The target is a YueH-like family protein from Staphylococcus.

Target sequence: MQIRHLPDDTRVYLHKDDQIHHYFVGIPDYNWSLELTTHVDTCEMKEEIIMHLFTIFDEQKCTQIATRVIEWIDEY

Starting nanobody, numbered sequentially along the chain: QVQLQESGGGLVQPGGSLRLSCAASGFTFSDYFMSWVRQAPGEGREWVSTISPSGRLTYYADSVKGRFTIARDNVKNTLYLLMDSLKSDDTAVYYCARGTYRDGNAEYWGQGTQVTVSS

Predicted complex (target, then binder):
């Protein structure tokens, strides 16, 4: 389990579960979380993050958050 | 220059079906989320559906789930909306828009195509 921060200091929880082949992404301040399969490329992971955030934020904000999460996934 | 051109609207009876198309040009179509948005007379714009750039992820408003299908052809640069089980409440002008529509600035959308569901 990793704790990361967006530029506005919002806490993001990131966990890779190798046994079920998922990433877990949790953002308590947004009351939001998402499980991402590791069986897709990061392009599709980014699309999925945006698709689950757009009901909360505009597309620019969704893309900024998704980009940061993908960067953190790439660092795992 | 971004251009979006909708087609396929018409008059249909309740329970009927239509397929809308949107021809896109002036941008790399396969890089963008695409959406359908509709507007009934005297009402605001209503988001209908969004499809991811790869076409593998789709999302729908509750009012159309199970009746409408969004699709895209990234070779032909064309967005589709297959509408089944149409109801009178679906009567609207349907617009093709670039993006997820949550941007608040749908500056790139077409002229619209009229769908009328009437008995």
């Amino acid at each position: 389990m990793q704790i990361r921060h967006l530029p506005d200091d919002t806490r993001v929880y990131l966990h890779k579960d190798d046994q079920i082949h998922h990433y877990f992404v949790g953002i308590p301040d947004y009351n939001w979380s998402l499980e991402l399969t590791t069986h897709v490329d990061t392009c599709e992971m980014k699309e999925e993050i945006i698709m689950h955030l757009f009901t909360i934020f505009d597309e620019q904000k969704c893309t900024q958050i998704a980009t940061r999460v993908i960067e953190w996934i790439d660092e795992y | 220059q971004v251009q979006l051109q909708e087609s396929g609207g018409g008059l249909v009876q309740p329970g009927g079906s239509l397929r809308l198309s949107c021809a896109a040009s002036g941008f790399t179509f396969s890089d963008y989320f695409m959406s359908w948005v509709r507007q009934a007379p005297g009402e605001g714009r209503e988001w209908v559906s969004t499809i991811s750039p790869s076409g593998r992820l789709t999302y729908y408003a509750d009012s159309v789930k199970g009746r409408f299908t969004i699709a895209r052809d990234n070779v032909k640069n064309t967005l589709y909306l297959l509408m089944d089980s149409l109801k009178s409440d679906d009567t609207a002008v349907y617009y093709c828009a670039r993006g997820t529509y949550r941007d608040g600035n749908a500056e790139y959308w077409g002229q619209g195509t009229q769908v009328t569901v009437s008995s």

Every structure and outcome here is predicted by a model, and none comes from a binding measurement.

## Mutant 1: Y59F

Q: The starting nanobody is the first template, the best design so far. What happens when Y59F removes a hydroxyl from its CDR2?

A: The modelled interaction gets weaker. In the template, binder Y59 rests against target T55, but the mutant cannot be placed on the target with confidence. Phenylalanine keeps the ring and lacks only the polar tip, which suggests that a purely hydrophobic side chain suits this spot poorly. Y59 stays.

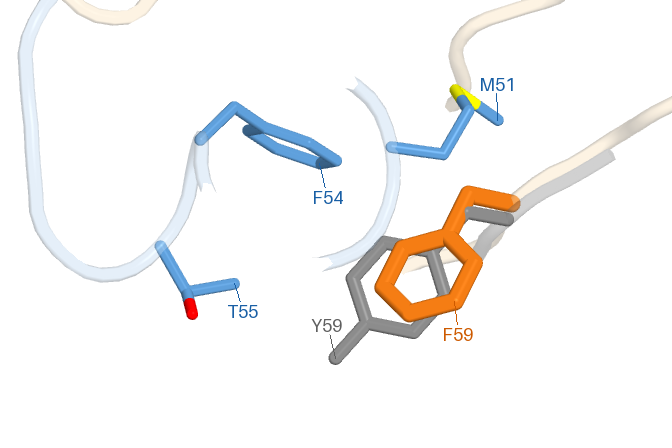
Y59F is shown near target M51, F54 and T55, with the old side chain gray, the new one orange and target residues blue. Only one of the repeated predictions is pictured each time, with dashes for its possible hydrogen bonds; the description keeps to bonds found in a majority of the models.

## Mutant 2: Y59N

Q: What if Y59N puts a small amide at the same position?

A: The mutant is about level with the template by the score. Binder N59 gives up the packing against target T55 and only grazes target M51 and F54, while binder R102 loses its hydrogen bond to the backbone of target F54. The ring appears dispensable when a polar residue replaces it. The template is unchanged.

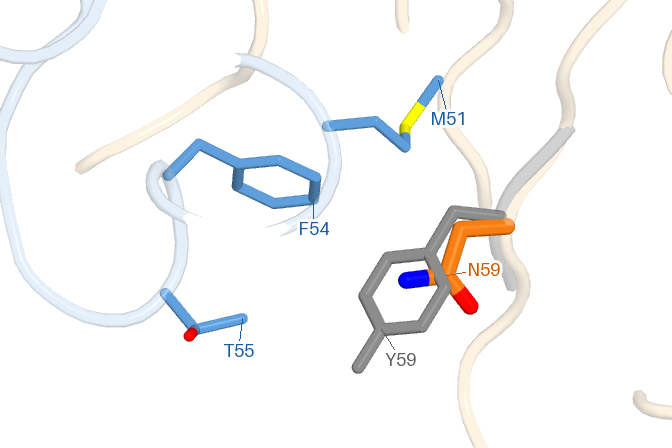
Y59N is shown with target M51, F54 and T55.

## Mutant 3: S54G/R56G/R102A

Q: How does S54G/R56G/R102A fare, with two mutations in CDR2 and one in CDR3?

A: It is strongly disfavored by the calculation and is dropped. In the template, binder S54 hydrogen-bonds to target E47, binder R56 forms a salt bridge with target E44, and binder R102 hydrogen-bonds to the backbone of target F54 and T55. The mutant strips back all three side chains and has no reliable predicted arrangement. Losing two positive charges beside an acidic surface plausibly matters, but this result cannot single out one mutation.

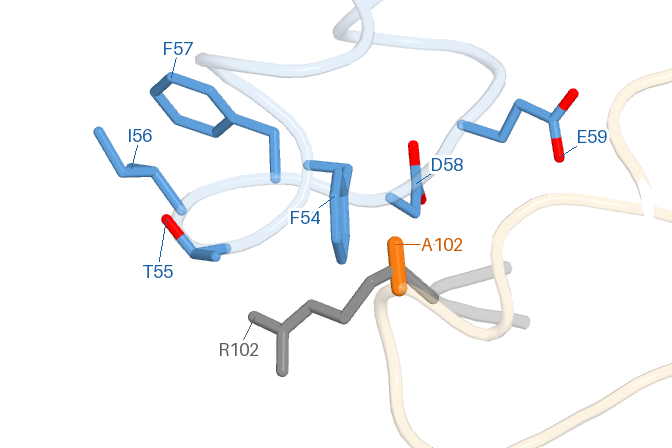
R102A is shown with target F54, T55, I56, F57, D58 and E59.

## Mutant 4: L57K

Q: What does L57K do by placing a positive charge in CDR2?

A: The modelled interaction stays about as strong. Binder L57 lies against target E47, E48 and M51, whereas K57 lies against target E44 and E48 and forms salt bridges with both. The new charge pairing may simply offset the lost packing, including the hydrophobic contact with methionine. The template keeps L57.

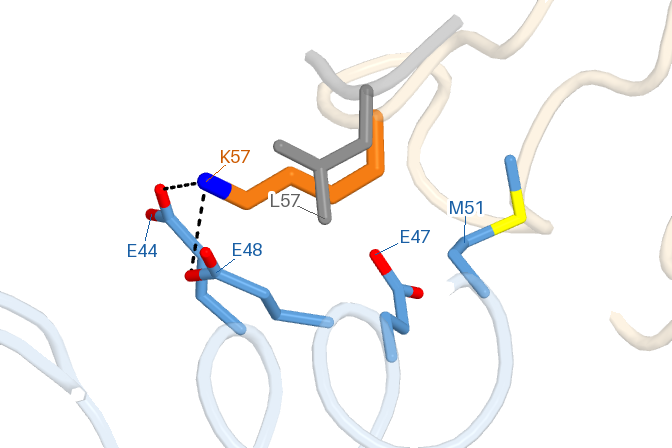
L57K is shown with target E44, E47, E48 and M51.

## Mutant 5: R102E

Q: What follows when R102E reverses a charge in CDR3?

A: The mutant is inferior by the score. Binder R102 leans on target F54 and T55 and hydrogen-bonds to their backbone, while the position of E102 is uncertain. A glutamate side chain cannot donate hydrogen bonds to backbone carbonyls, and nearby target D58 and E59 may repel it. R102 is retained.

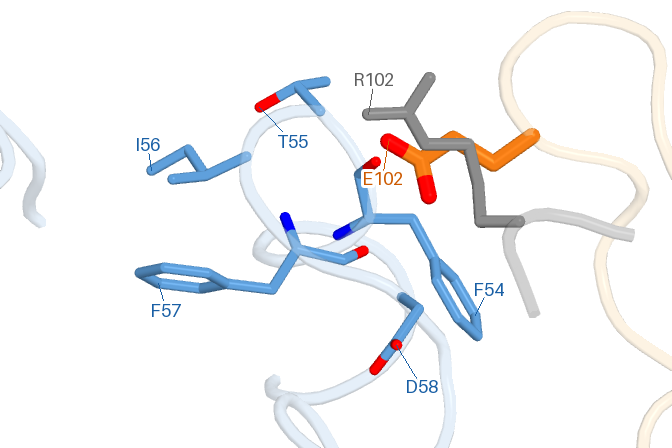
R102E is shown with target F54, T55, I56, F57 and D58.

## Mutant 6: P53L

Q: How does the design respond to P53L in CDR2?

A: The modelled interaction gets much weaker. Binder P53 sits against target E47, between binder S52 and S54, which both hydrogen-bond to that glutamate. With leucine, the prediction finds no dependable way to dock the nanobody. Proline's compact, rigid ring probably helps hold the two serines in place, and it remains in the template.

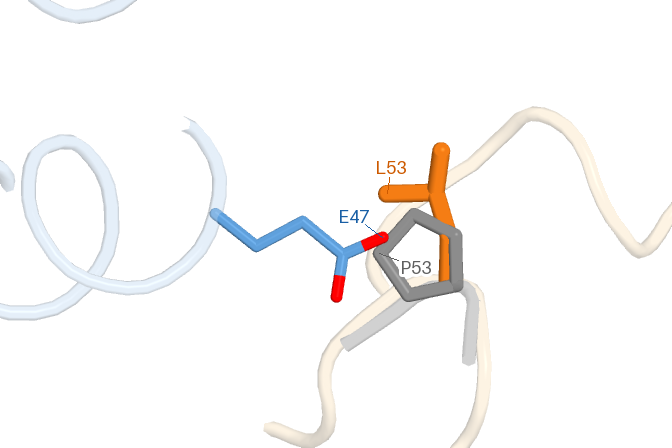
P53L is shown with target E47.

## Mutant 7: R56V

Q: What is the effect of R56V, which puts a short, branched side chain in CDR2?

A: The calculation disfavors it. Binder R56 both touches target E44 and forms a salt bridge with it. Valine has neither the reach nor the charge for that bridge, a likely explanation, although the mutant complex is too uncertain to show its contacts. R56 stays.

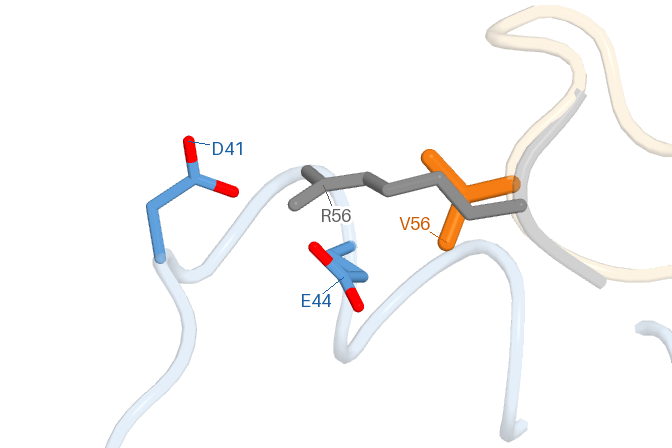
R56V is shown with target D41 and E44.

## Mutant 8: G99Y

Q: What happens when G99Y adds an aromatic ring to CDR3?

A: The mutant is inferior by the score and is set aside. Binder G99 only brushes target E59, and the tyrosine version yields no trustworthy placement. A residue with little contact does not necessarily have room to grow: glycine may allow a loop shape or a close approach that a large side chain disturbs.

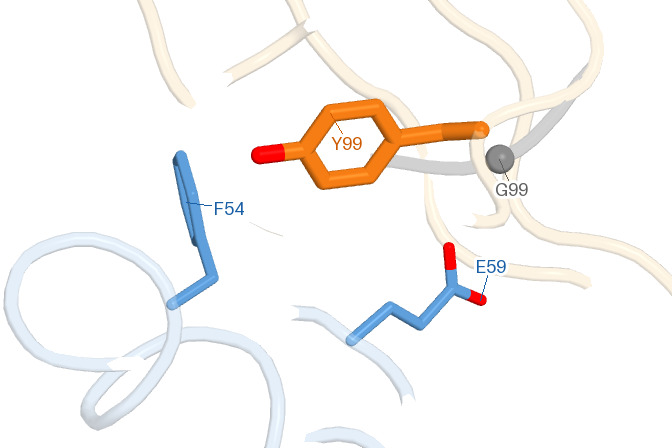
G99Y, laid onto the template's pose, is shown with target F54 and E59.

## Mutant 9: T100D

Q: How does T100D fare at the next position in CDR3?

A: The modelled interaction gets weaker. Binder T100 nestles against target F54 and E59 and makes both backbone and side-chain hydrogen bonds to that glutamate. The mutant's contacts cannot be read with confidence, but aspartate would put a negative charge beside an acid and a hydrophobic ring, probably a poor match for both. The template keeps T100.

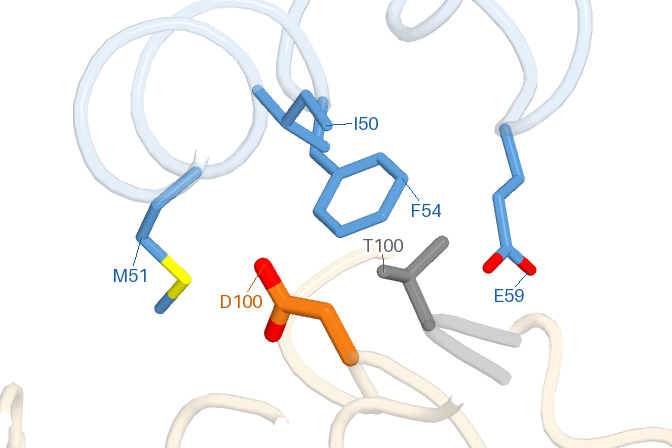
T100D is shown with target I50, M51, F54 and E59.

## Mutant 10: T58S/Y59N/Y101V

Q: What comes of T58S/Y59N/Y101V, which changes two neighbors in CDR2 and one residue in CDR3?

A: It is superior by the score and becomes the template. Binder S58 skims target M51, as T58 does. Binder N59 packs against target M51, where Y59 meets target T55. Binder V101 lightly touches target F54, whereas Y101 has no consistent contact. Binder R102 also loses its hydrogen bond to the backbone of target F54.

Because Y59N alone makes little difference, the gain seems to need at least one of the other mutations, but their shares cannot be separated.

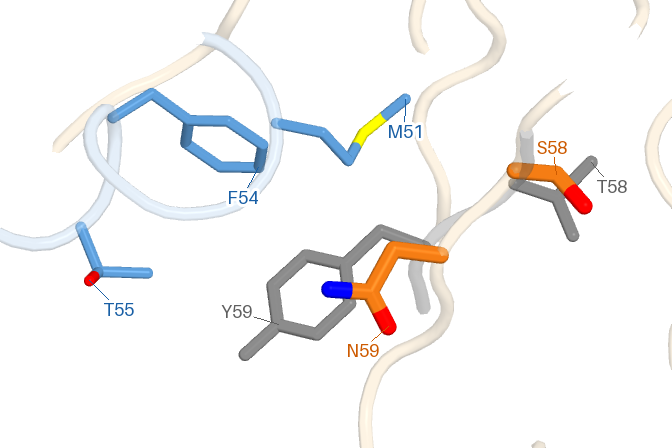
Y59N and T58S are shown with target M51, F54 and T55.

## Mutant 11: P53K

Q: On this template, what does P53K do in CDR2?

A: It is disfavored by the calculation. Binder K53 rests against target E47 as proline does, but forms no salt bridge, and binder S54 loses its backbone hydrogen bond to that glutamate. Together with P53L, this suggests that loop shape matters more here than a complementary charge. P53 is kept.

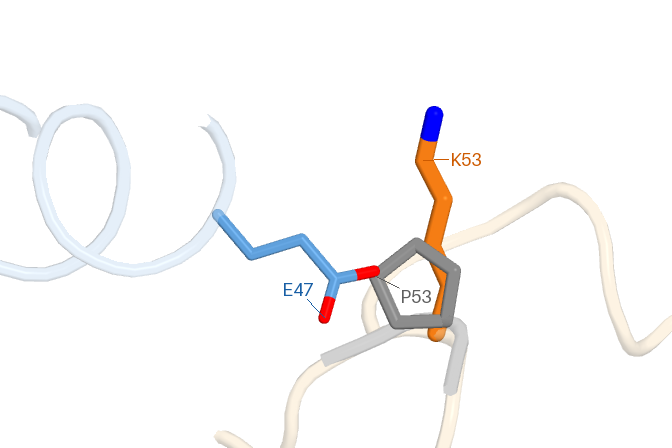
P53K is shown with target E47.

## Mutant 12: F33L

Q: What if F33L exchanges one hydrophobic residue for another in CDR1?

A: The mutant is far inferior by the score. Binder F33 spans target E47, I50 and M51 on the face of a helix, and with leucine no convincing complex emerges. The broad, flat ring probably covers this patch in a way that a smaller, branched side chain cannot. F33 stays.

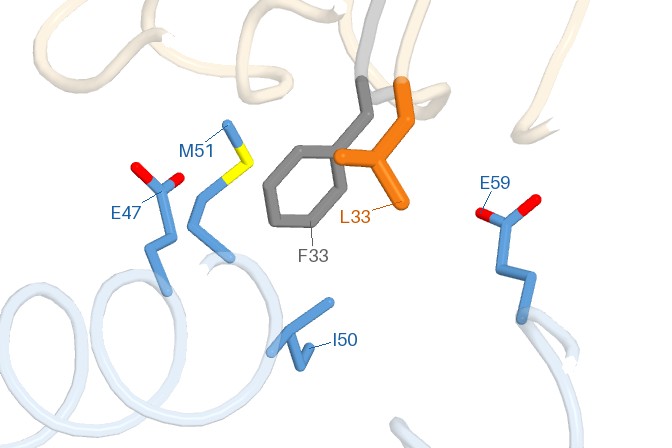
F33L is shown with target E47, I50, M51 and E59.

## Mutant 13: N59S

Q: How does the design respond when N59S shortens a polar side chain in CDR2?

A: The modelled interaction gets stronger, and N59S is carried forward. Both asparagine and serine sit against target M51, so the contacts do not explain the gain. A small polar residue may fit most easily, a reading consistent with serine doing best here, asparagine matching tyrosine, and phenylalanine falling behind.

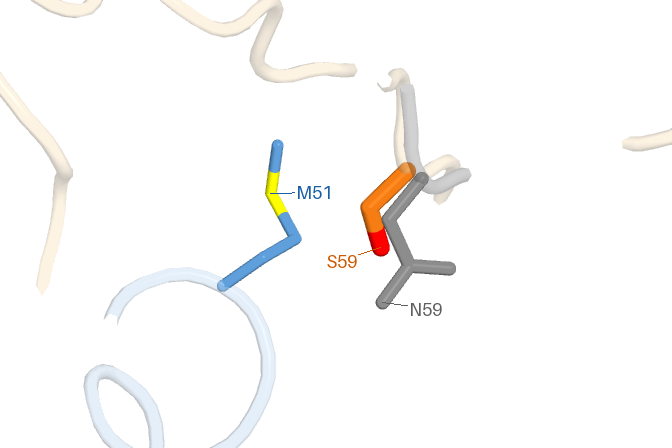
N59S is shown with target M51.

## Mutant 14: S58I

Q: What does S58I do at the neighboring CDR2 position?

A: The calculation disfavors it, so S58 remains. Serine and isoleucine each make only glancing contact with target M51, which leaves the result unexplained at the interface. The bulkier, nonpolar side chain may be less compatible with its surroundings in the nanobody itself.

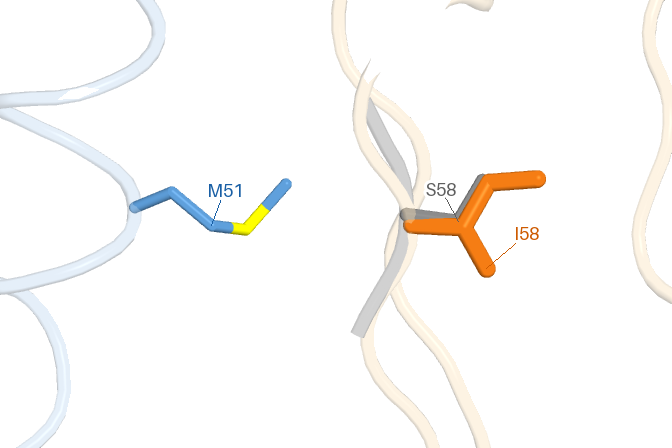
S58I is shown with target M51.

## Mutant 15: G99R

Q: What follows when G99R brings a long, positive side chain into CDR3?

A: The modelled interaction gets weaker. Binder R99 presses against target E59, which glycine only brushes, yet no salt bridge appears. Target F54 gains contact with binder F33 but loses it with binder T100 and framework residue W47. As with G99Y, added bulk seems to unsettle the surrounding fit. The template keeps G99.

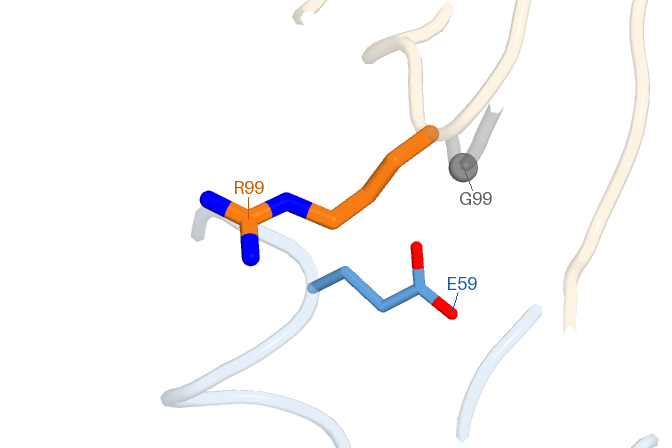
G99R is shown with target E59.

## Mutant 16: E107D

Q: What is the effect of E107D, which shortens an acidic side chain in CDR3?

A: The mutant and the template are about equal by the score. Neither acid makes lasting contact with the target, which fits that result. Binder L57 picks up a contact with target E44 without evident benefit, and the mutation is not adopted.

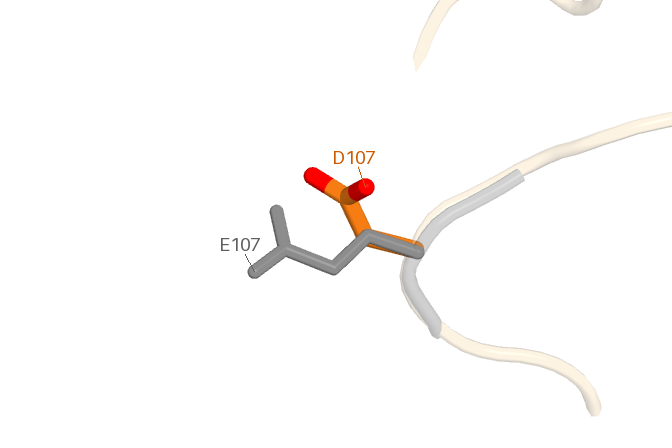
E107D is shown with no target residue close enough to draw.

## Mutant 17: T100L

Q: How does T100L fare, replacing a polar CDR3 side chain with a hydrophobic one?

A: It is favored by the calculation and joins the template. Like threonine, binder L100 packs against target F54 and E59 and keeps a backbone hydrogen bond to that glutamate. Elsewhere, binder L57 gains contact with target E44 and M51, and binder R102 regains its hydrogen bond to the backbone of target F54. Binder W47 and T50 lose their packing against target F54, as does binder S59 against target M51.

Leucine probably suits the aromatic neighbor better than threonine or the charged aspartate, though the wider rearrangement may also contribute.

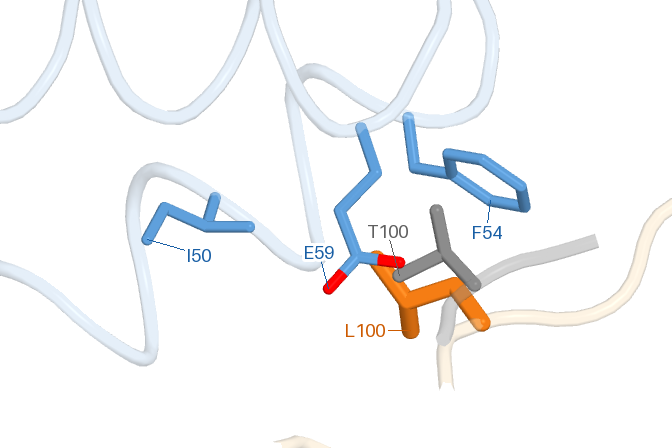
T100L is shown with target I50, F54 and E59.

## Mutant 18: T50S

Q: What happens when T50S removes a methyl group from CDR2?

A: The mutant is superior by the score and becomes the template. Binder T50 touches target M51 in the starting design, but by now it has no persistent target contact, and neither does S50. The contacts offer no explanation, although a smaller residue might let nearby side chains settle more comfortably.

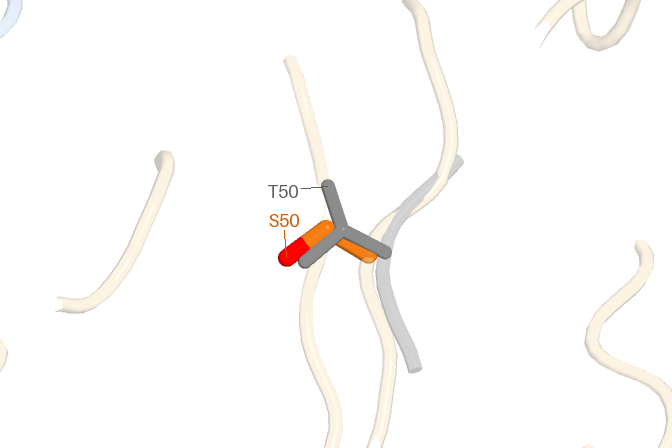
T50S is shown with no target residue close enough to draw.

## The resulting design

The best design overall carries T50S/T58S/Y59S/T100L/Y101V. It is far superior to the starting nanobody by the score, and its interface is predicted with confidence.

Final sequence: QVQLQESGGGLVQPGGSLRLSCAASGFTFSDYFMSWVRQAPGEGREWVSSISPSGRLSSYADSVKGRFTIARDNVKNTLYLLMDSLKSDDTAVYYCARGLVRDGNAEYWGQGTQVTVSS

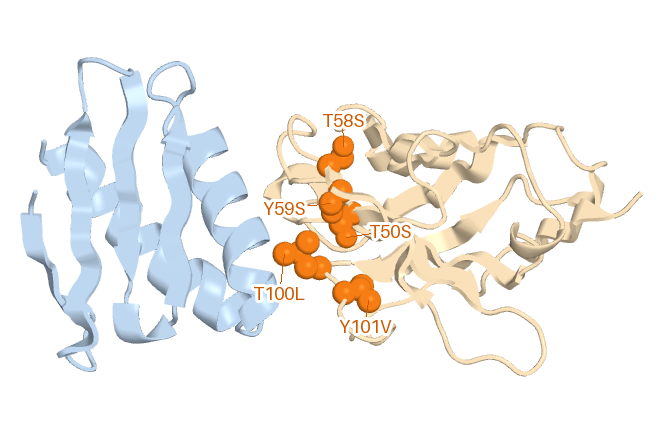
The whole final complex is shown with the target pale blue, the binder pale orange and the side chains that differ from the start as orange spheres.

## What the predictions favor

Along the target helix, the predictions favor an aromatic binder F33 over target E47, I50 and M51. In CDR2 they favor P53 flanked by S52 and S54, which hydrogen-bond to target E47, and a positive R56 that pairs with target D41 and E44. Binder L57 covers target E44, E47, E48 and M51, though lysine does about as well in the starting design.

In CDR3, they favor a hydrophobic L100 against target F54 and E59, and R102 hydrogen-bonding to the backbone of target F54 and F57. Around these main contacts, small residues are preferred: serine at binder positions 50, 58 and 59, and glycine at 99.

The binder changes that the predictions disfavor are acids at 100 or 102, large side chains at 99, isoleucine at 58, phenylalanine at 59, and loss of the F33 ring, the proline at 53 or the charge at 56.